The target is the iron-sulfur cluster repair protein YtfE from Alphaproteobacteria.

Target sequence: MASNPVETADPVDAAETPALVDHIIERYHRVHSRELPELIQMAQRVEQAHQAHPAVPAGLAALLKQMLGELTIHMQKEELILFPQMKKGGRPEIGTPIIVMMAEHDDHSAFLRAIGGLTQDLRVPEGGCGTWRALYAGLAKLSADLTDHIHIENDILFPRFLGSGV

Starting nanobody, numbered sequentially along the chain: ELQLVESGGGLVQAGGSLTVSCAASGSTISYYAMGWSRQAPGKERELVAEIVFETIAFYADTVKGRFTISRDNAKNTLYLQMNSLKPEDTAMYYCAARELFNRRRGIYDYWGQGTQVTVSG

Modelled complex:
Amino acid sequence: MASNPVETADPVDAAETPALVDHIIERYHRVHSRELPELIQMAQRVEQAHQAHPAVPAGLAALLKQMLGELTIHMQKEELILFPQMKKGGRPEIGTPIIVMMAEHDDHSAFLRAIGGLTQDLRVPEGGCGTWRALYAGLAKLSADLTDHIHIENDILFPRFLGSGV
Amino acid sequence: ELQLVESGGGLVQAGGSLTVSCAASGSTISYYAMGWSRQAPGKERELVAEIVFETIAFYADTVKGRFTISRDNAKNTLYLQMNSLKPEDTAMYYCAARELFNRRRGIYDYWGQGTQVTVSG
Repeated sequence: MASNPVETADPVDAAETPALVDHIIERYHRVHSRELPELIQMAQRVEQAHQAHPAVPAGLAALLKQMLGELTIHMQKEELILFPQMKKGGRPEIGTPIIVMMAEHDDHSAFLRAIGGLTQDLRVPEGGCGTWRALYAGLAKLSADLTDHIHIENDILFPRFLGSGV
Repeated sequence: ELQLVESGGGLVQAGGSLTVSCAASGSTISYYAMGWSRQAPGKERELVAEIVFETIAFYADTVKGRFTISRDNAKNTLYLQMNSLKPEDTAMYYCAARELFNRRRGIYDYWGQGTQVTVSG
């Protein structure tokens, strides 16, 4: 029954572009969009309930809200514009928006580092409640998923449309 | 080439409301982040609001809670609903567009000629 969210590059390397795009949307875009709002609500509850705790991740809900907004715009640029073009084999100068999307991936990685800073690398403190434990478990899953998501786009999908030398 | 034409400006009393519109032609606005900027006489132009896609909006602090930006992609039209207007809102209001992959909010590639909004009282 163990799900392995890090299904790594080998089977994905072999996927044709339309199937790879569909996989990214279903496995990552839809999952992030469902899970981030839930994590925001859990973070709000933890911050409110544990205001006096020295390890409380103060500011985490606000950080996750900012992350959700930026990630949503990013994913919509891919779903509405880039991915349809990629399914049709690309277009002239598609590399320019791809470079912008890769720069946005650096911003997403920075959100993950900021989460680590607020949560002591996702360490639940002594006496942490069930919601606190569930929050950090969900953040760990988000972090792993987003890392894999960025890897698939940067190192597998986007290179099909970059660096041809043509 | 994207072309932008504003309309709906006019004279309104303080406390009143007004909607300005921006009709786009030459391209669909769905490929652009769309914004409203304003310029009062003798002042620098300032960004008022920007909308990305249909629901992701940014507002200047001076208008937050009073102004609402929206778009209708089927009509290729951008709107700014302005409520609780103040004399300080008196300005020429410009519709603007930037390409979606331009990451710099407030830097626009296409501009309309503007519509005057005057708030009296």

Every structure and outcome here is computed, not measured.

Round 1 changes Thr28 to Asp in the binder's CDR1 loop. The threonine has no consistent contact with the target. In silico, the edit should raise affinity, and this variant becomes the parent, the design that further edits build on. Asp28 finds no steady partner either, while the binder loses contacts from Ile56 to target Ile73 and from Arg103 to target Val100. The contacts don't explain the gain.

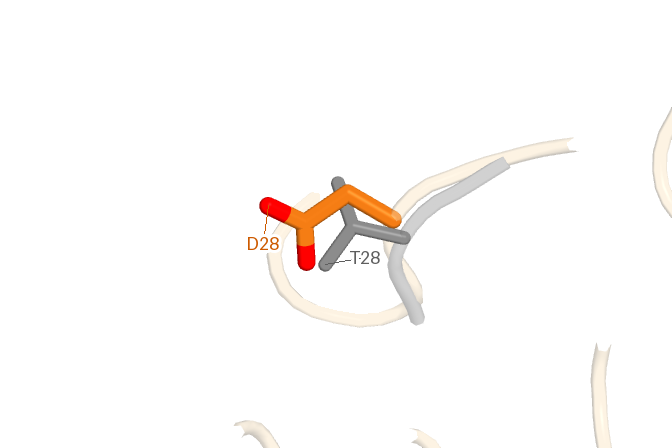
Thr28 to Asp, with the old binder laid onto the new pose: the old side chain is gray, the new one orange, and target residues, none close enough to draw here, are blue. Dashes in these pictures mark polar contacts in a single prediction; only those that persist from model to model count as bonds in the text.

Round 2 changes Phe101 to Ile in CDR3. The ring lies against target Lys77, Ile81, Leu82, Pro97, Val100 and Met101. As long as it carries this edit, the binder is predicted to underperform the parent, so Phe stays. Isoleucine reaches only Ile81, Leu82 and Pro97 of that patch. It is hydrophobic too, but probably too compact to cover such a broad, mostly nonpolar surface.

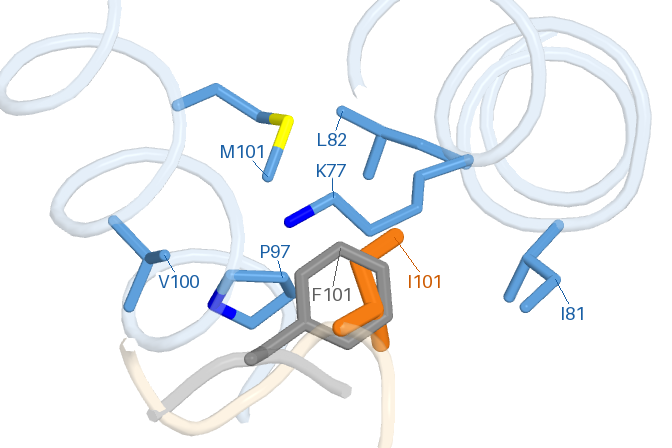
Phe101 to Ile, with target Lys77, Ile81, Leu82, Pro97, Val100 and Met101.

Round 3 changes Ser30 to Ile in CDR1, where the serine only grazes target Ile81. The predicted direction for binding is upward, and the edit joins Asp28 in the parent. Ile30 now rests against Ile81, a natural pairing of two hydrocarbon side chains. Nearby, binder Asp28 gains a salt bridge to target Arg91, and binder Tyr31 a hydrogen bond to target Gln85. The added packing may settle the loop where its polar neighbors can find partners.

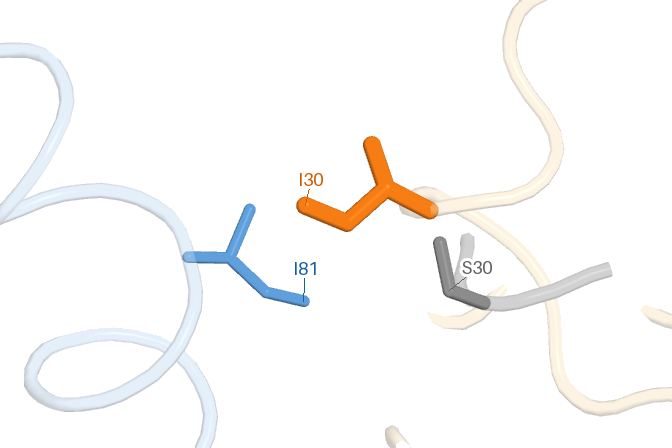
Ser30 to Ile, beside target Ile81.

Round 4 combines Ile30 to Trp with Leu100 to Tyr. Ile30 leans on target Ile81, while Leu100, in CDR3, hydrogen-bonds through its backbone to target Lys77. Predicted binding goes down sharply, and neither edit is kept. The variant has no reliable pose from which to read contacts. Two larger rings may crowd the interface, but this round alone cannot divide the blame.

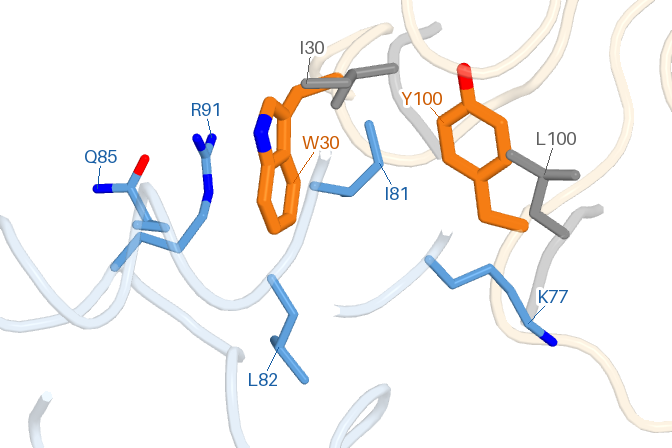
Ile30 to Trp and Leu100 to Tyr, with target Lys77, Ile81, Leu82, Gln85 and Arg91.

Round 5 changes Tyr31 to Ile in CDR1. The tyrosine touches target Ile81 and hydrogen-bonds to target Gln85. The computed verdict is neutral for binding, and the parent keeps Tyr. Ile31 only brushes Ile81, its side chain cannot hydrogen-bond, and the binder's Asp28 salt bridge also disappears. New packing elsewhere may compensate: binder Val52 and Phe58 meet target Ile73, and binder Leu100 settles against target Lys77.

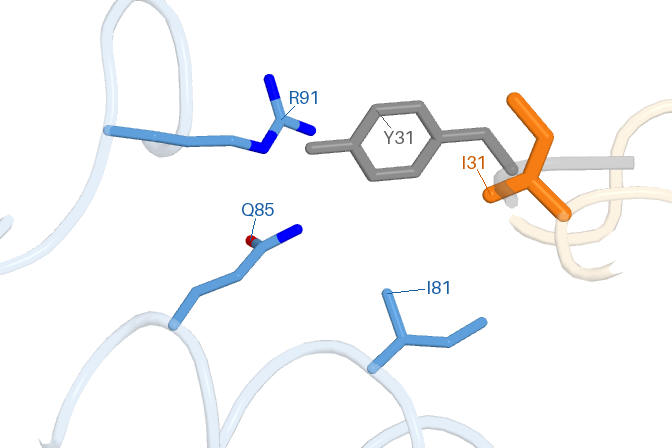
Tyr31 to Ile, with target Ile81, Gln85 and Arg91.

Round 6 changes Leu100 to Phe, at the CDR3 residue whose backbone bonds to target Lys77. The binder bearing this edit falls far short of the parent in the prediction and is set aside. It cannot be placed on the target with confidence. Phenylalanine offers the same backbone and is also hydrophobic, so the likely problem is shape: a rigid ring may not fit where leucine does.

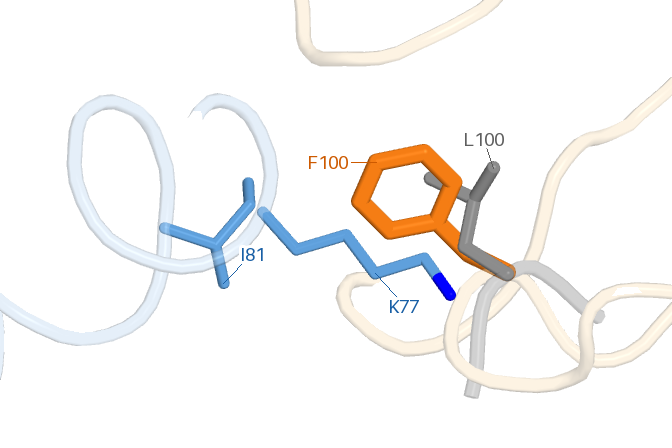
Leu100 to Phe, near target Lys77 and Ile81.

Round 7 makes Ile30 to Trp on its own, replacing the side chain that sits against target Ile81. In silico, this should lower affinity substantially, so Ile30 remains. The tryptophan touches more of the target, spanning Ile81, Gln85, Arg91 and Pro97. However, binder Tyr31 loses its hold on Ile81 and Gln85 and bonds to the backbone of target Pro92 instead. The large ring seems to displace its neighbor, a reminder that more contact need not mean a better fit.

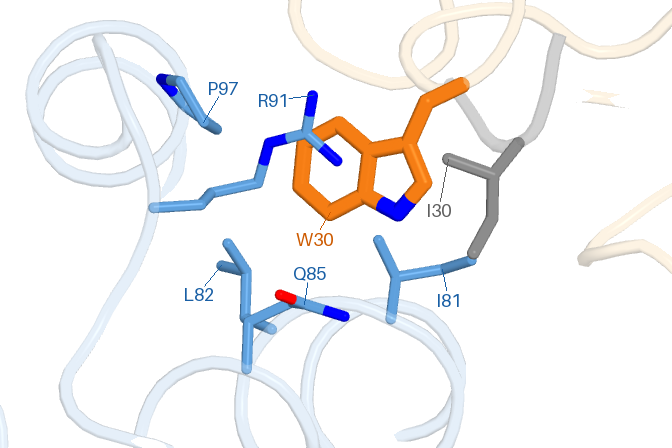
Ile30 to Trp, with target Ile81, Leu82, Gln85, Arg91 and Pro97.

Round 8 pairs Phe53 to Asp with Leu100 to Asp. Phe53, in CDR2, covers target Gln76, Lys77, Leu80 and Ile81, and Leu100 makes its backbone bond to Lys77. With both edits included, the binder is expected to trail the parent badly, and the pair is dropped. No dependable pose emerges. Acids might look attractive near a lysine, but burying charge beside nonpolar residues is costly. That could apply to either edit or both.

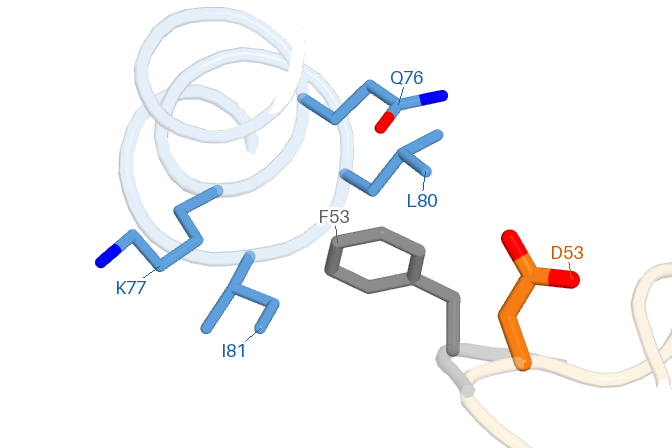
Phe53 to Asp, with the variant laid onto the earlier design's pose beside target Gln76, Lys77, Leu80 and Ile81.

Round 9 changes Phe53 to Gly, removing the ring that lies along target Gln76, Lys77, Leu80 and Ile81. Predicted binding moves in neither direction, and the parent stands. Glycine makes only glancing contact with Leu80 and Ile81. Meanwhile, binder Ile30 reaches target Arg91, binder Leu100 reaches target Ile81, and binder Tyr31 trades its bond to target Gln85 for one to the Pro92 backbone. These adjustments may make up for the missing ring.

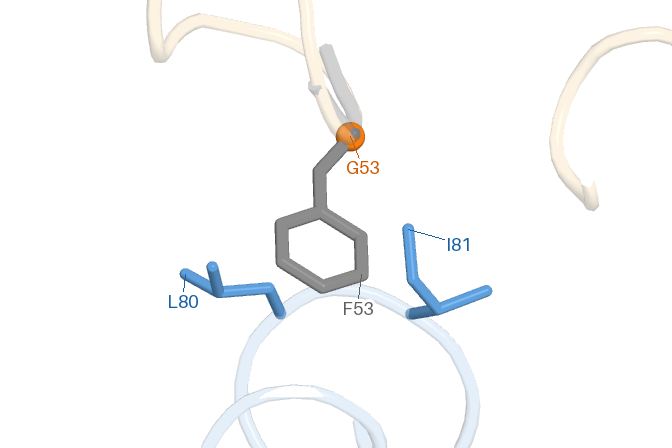
Phe53 to Gly, with the old binder laid onto the new pose near target Leu80 and Ile81.

Round 10 changes Phe101 to Ile again, now in a parent that includes Ile30. The ring still spans target Lys77, Ile81, Leu82, Pro97, Val100 and Met101. Modelled binding drops steeply, and the edit is discarded. Isoleucine misses Val100 and Met101, the pose shifts, and CDR1 loses its polar links to target Arg91 and Gln85. This suggests that the ring helps position the whole binder.

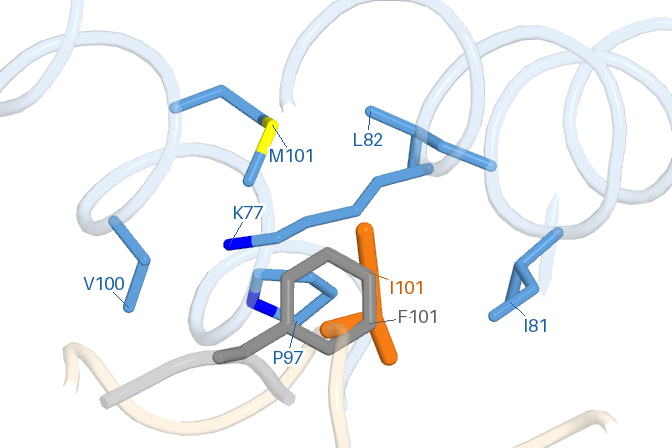
Phe101 to Ile, shown among target Lys77, Ile81, Leu82, Pro97, Val100 and Met101.

Round 11 changes Leu100 to Glu. The leucine's steady contact is still its backbone hydrogen bond to target Lys77. The computed verdict is strongly destabilizing for binding, so Leu stays. The pose is too uncertain to interpret. A plausible reason is that a charged side chain sits poorly near target Ile81, whatever attraction the lysine offers.

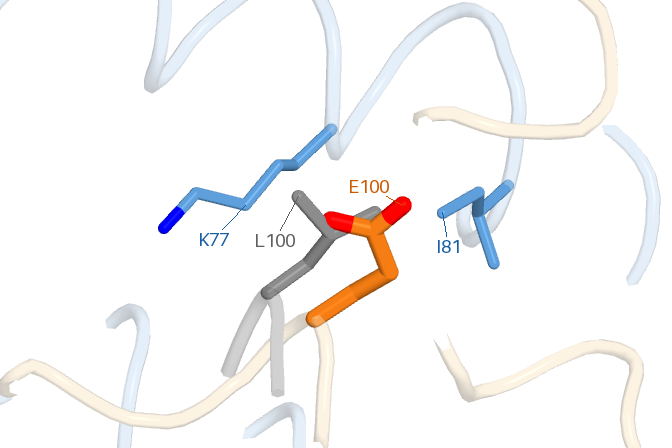
Leu100 to Glu, near target Lys77 and Ile81.

Round 12 changes Phe101 to Val, at the ring that bridges target Lys77, Ile81 and Leu82 to target Pro97, Val100 and Met101. The binder bearing valine is predicted to perform far below the parent and is not kept. Only Lys77, Ile81 and Pro97 remain within its reach. The pose shifts and the CDR1 polar links break, although binder Arg104 gains a salt bridge to target Asp107. Like isoleucine, valine appears too small for this patch.

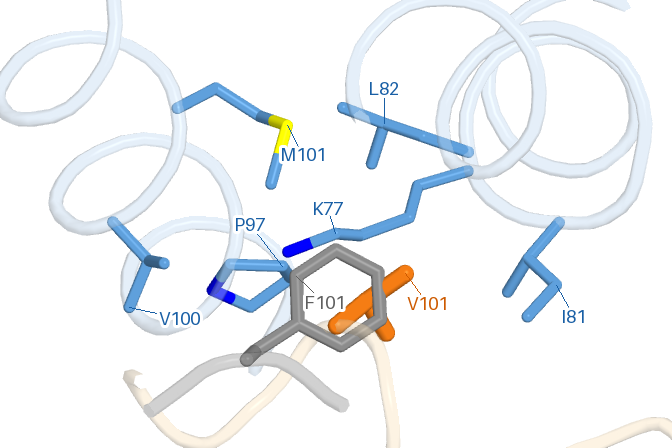
Phe101 to Val, with target Lys77, Ile81, Leu82, Pro97, Val100 and Met101.

Round 13 changes Leu100 to Gln, putting a neutral amide on the residue whose backbone bonds to target Lys77. In silico, this should lower affinity, and the parent is unchanged. Gln100 keeps that bond and adds contact with target Ile81, but binder Phe101 lets go of target Leu82, and CDR1 loses its links to target Arg91 and Gln85. Leucine's size and nonpolar character may help keep the surrounding residues seated.

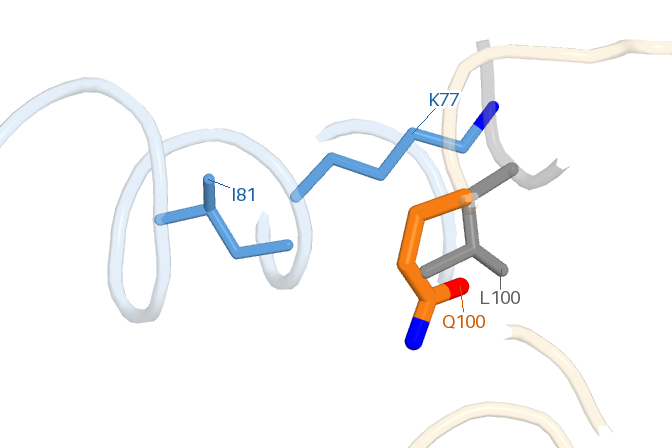
Leu100 to Gln, near target Lys77 and Ile81.

Round 14 changes Asp28 to Gln in CDR1, where the aspartate forms a salt bridge with target Arg91. With this edit included, the binder is expected to track the parent closely, and Asp28 is retained. Gln28 has no steady partner, and the binder's polar links to target Gln85 and Asp107 also go. Binder Phe58 and Leu100 gain packing on target Ile73 and Lys77, respectively. Either that compensates, or the Arg91 bridge contributes little, as is common for salt bridges exposed to water.

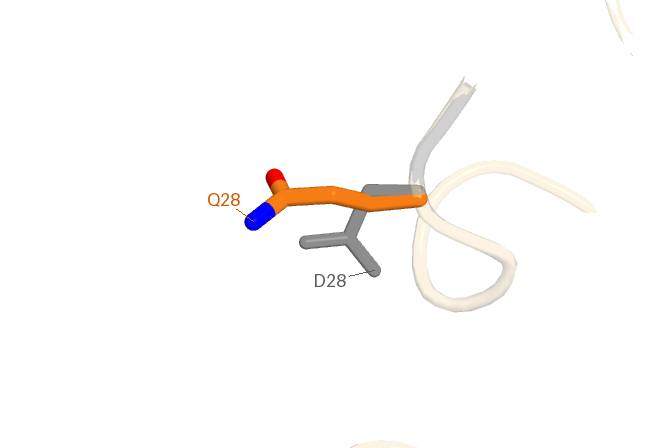
Asp28 to Gln, with the old binder laid onto the new pose and no target residue close enough to draw.

Round 15 changes Phe53 to Asn, at the CDR2 ring that covers target Gln76, Lys77, Leu80 and Ile81. The predicted direction for binding is downward, so Phe53 stays. Asparagine just skims Leu80 and Ile81. Binder Tyr31 leaves target Ile81 and Gln85 for the Pro92 backbone, while binder Ile30 picks up target Gln85 and Arg91. Since glycine is tolerated here, losing the ring cannot be the whole story. An unpaired polar amide beside nonpolar residues may cost more than an empty space.

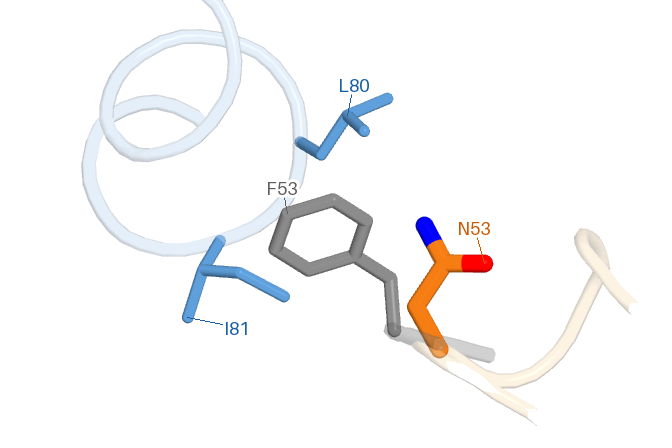
Phe53 to Asn, with the old binder laid onto the new pose near target Leu80 and Ile81.

Round 16 combines Phe58 to Asn in CDR2 with Asn102 to Ser in CDR3. Phe58 has no consistent target contact, and Asn102 only brushes target Val100. Predicted binding goes up, and both edits pass into the parent. Asn58 likewise has no steady partner, and Ser102 touches Val100 just as lightly. The contacts offer no explanation, and neither edit can be credited alone.

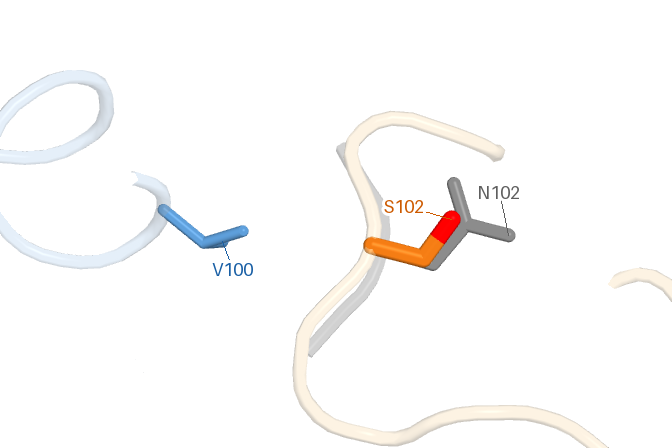
Asn102 to Ser, beside target Val100.

Round 17 pairs Asp28 to Ser with Arg103 to Pro. Asp28 forms its salt bridge with target Arg91, while Arg103, in CDR3, rests on target Ala103 and pairs with target Asp107. The computed verdict is strongly destabilizing for binding, and both edits are dropped. Ser28 hardly reaches Arg91, and Pro103 makes no steady contact. Both salt bridges also vanish in round 14 at no evident cost, so proline's constraint on the CDR3 backbone is a reasonable suspect, though neither edit is tested alone.

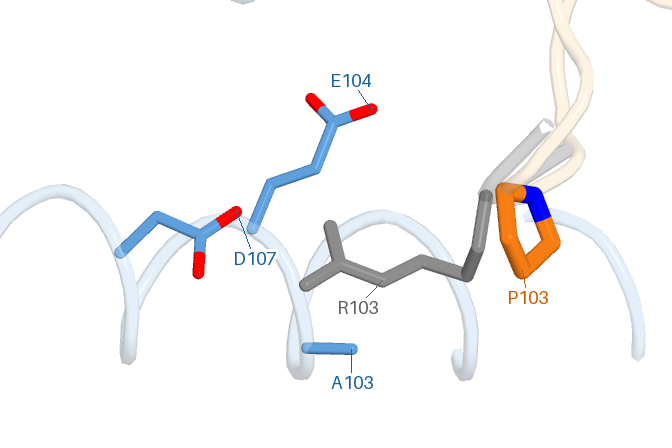
Arg103 to Pro, with target Ala103, Glu104 and Asp107.

The best design overall is the variant from round 16, carrying Thr28 to Asp, Ser30 to Ile, Phe58 to Asn and Asn102 to Ser. It is predicted to bind far better than the starting nanobody, with moderate confidence in the modelled interface.

Final sequence: ELQLVESGGGLVQAGGSLTVSCAASGSDIIYYAMGWSRQAPGKERELVAEIVFETIANYADTVKGRFTISRDNAKNTLYLQMNSLKPEDTAMYYCAARELFSRRRGIYDYWGQGTQVTVSG

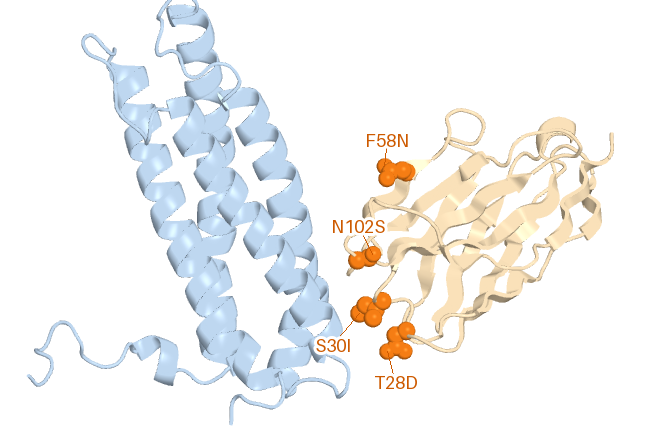
The whole final complex, with the target pale blue, the binder pale orange and the side chains that differ from the start as orange spheres.

Against YtfE, the predictions favor well-fitted hydrophobic side chains around target Ile81. Binder position 101 does best with phenylalanine, which reaches across to target Val100 and Met101 where Ile and Val fall short. Position 30 favors a medium-sized nonpolar residue, with Ile ahead of both Ser and Trp. Position 100 favors leucine over aromatic, acidic or amide replacements, even though its steady contact with target Lys77 runs through the backbone.

Other binder positions look more forgiving. Position 53 accepts Phe or Gly but fares worse with polar Asn, position 31 accepts Tyr or Ile, and position 28 accepts Asp or Gln. Asn58 and Ser102 are favored as a pair, for reasons that remain unclear. The best design has polar links to target Arg91, Gln85 and Asp107, and keeping binder Arg103 is the cautious choice, though none of those links appears essential. Above all, the predictions argue against shrinking position 101, overfilling position 30, or putting a ring or a negative charge at position 100.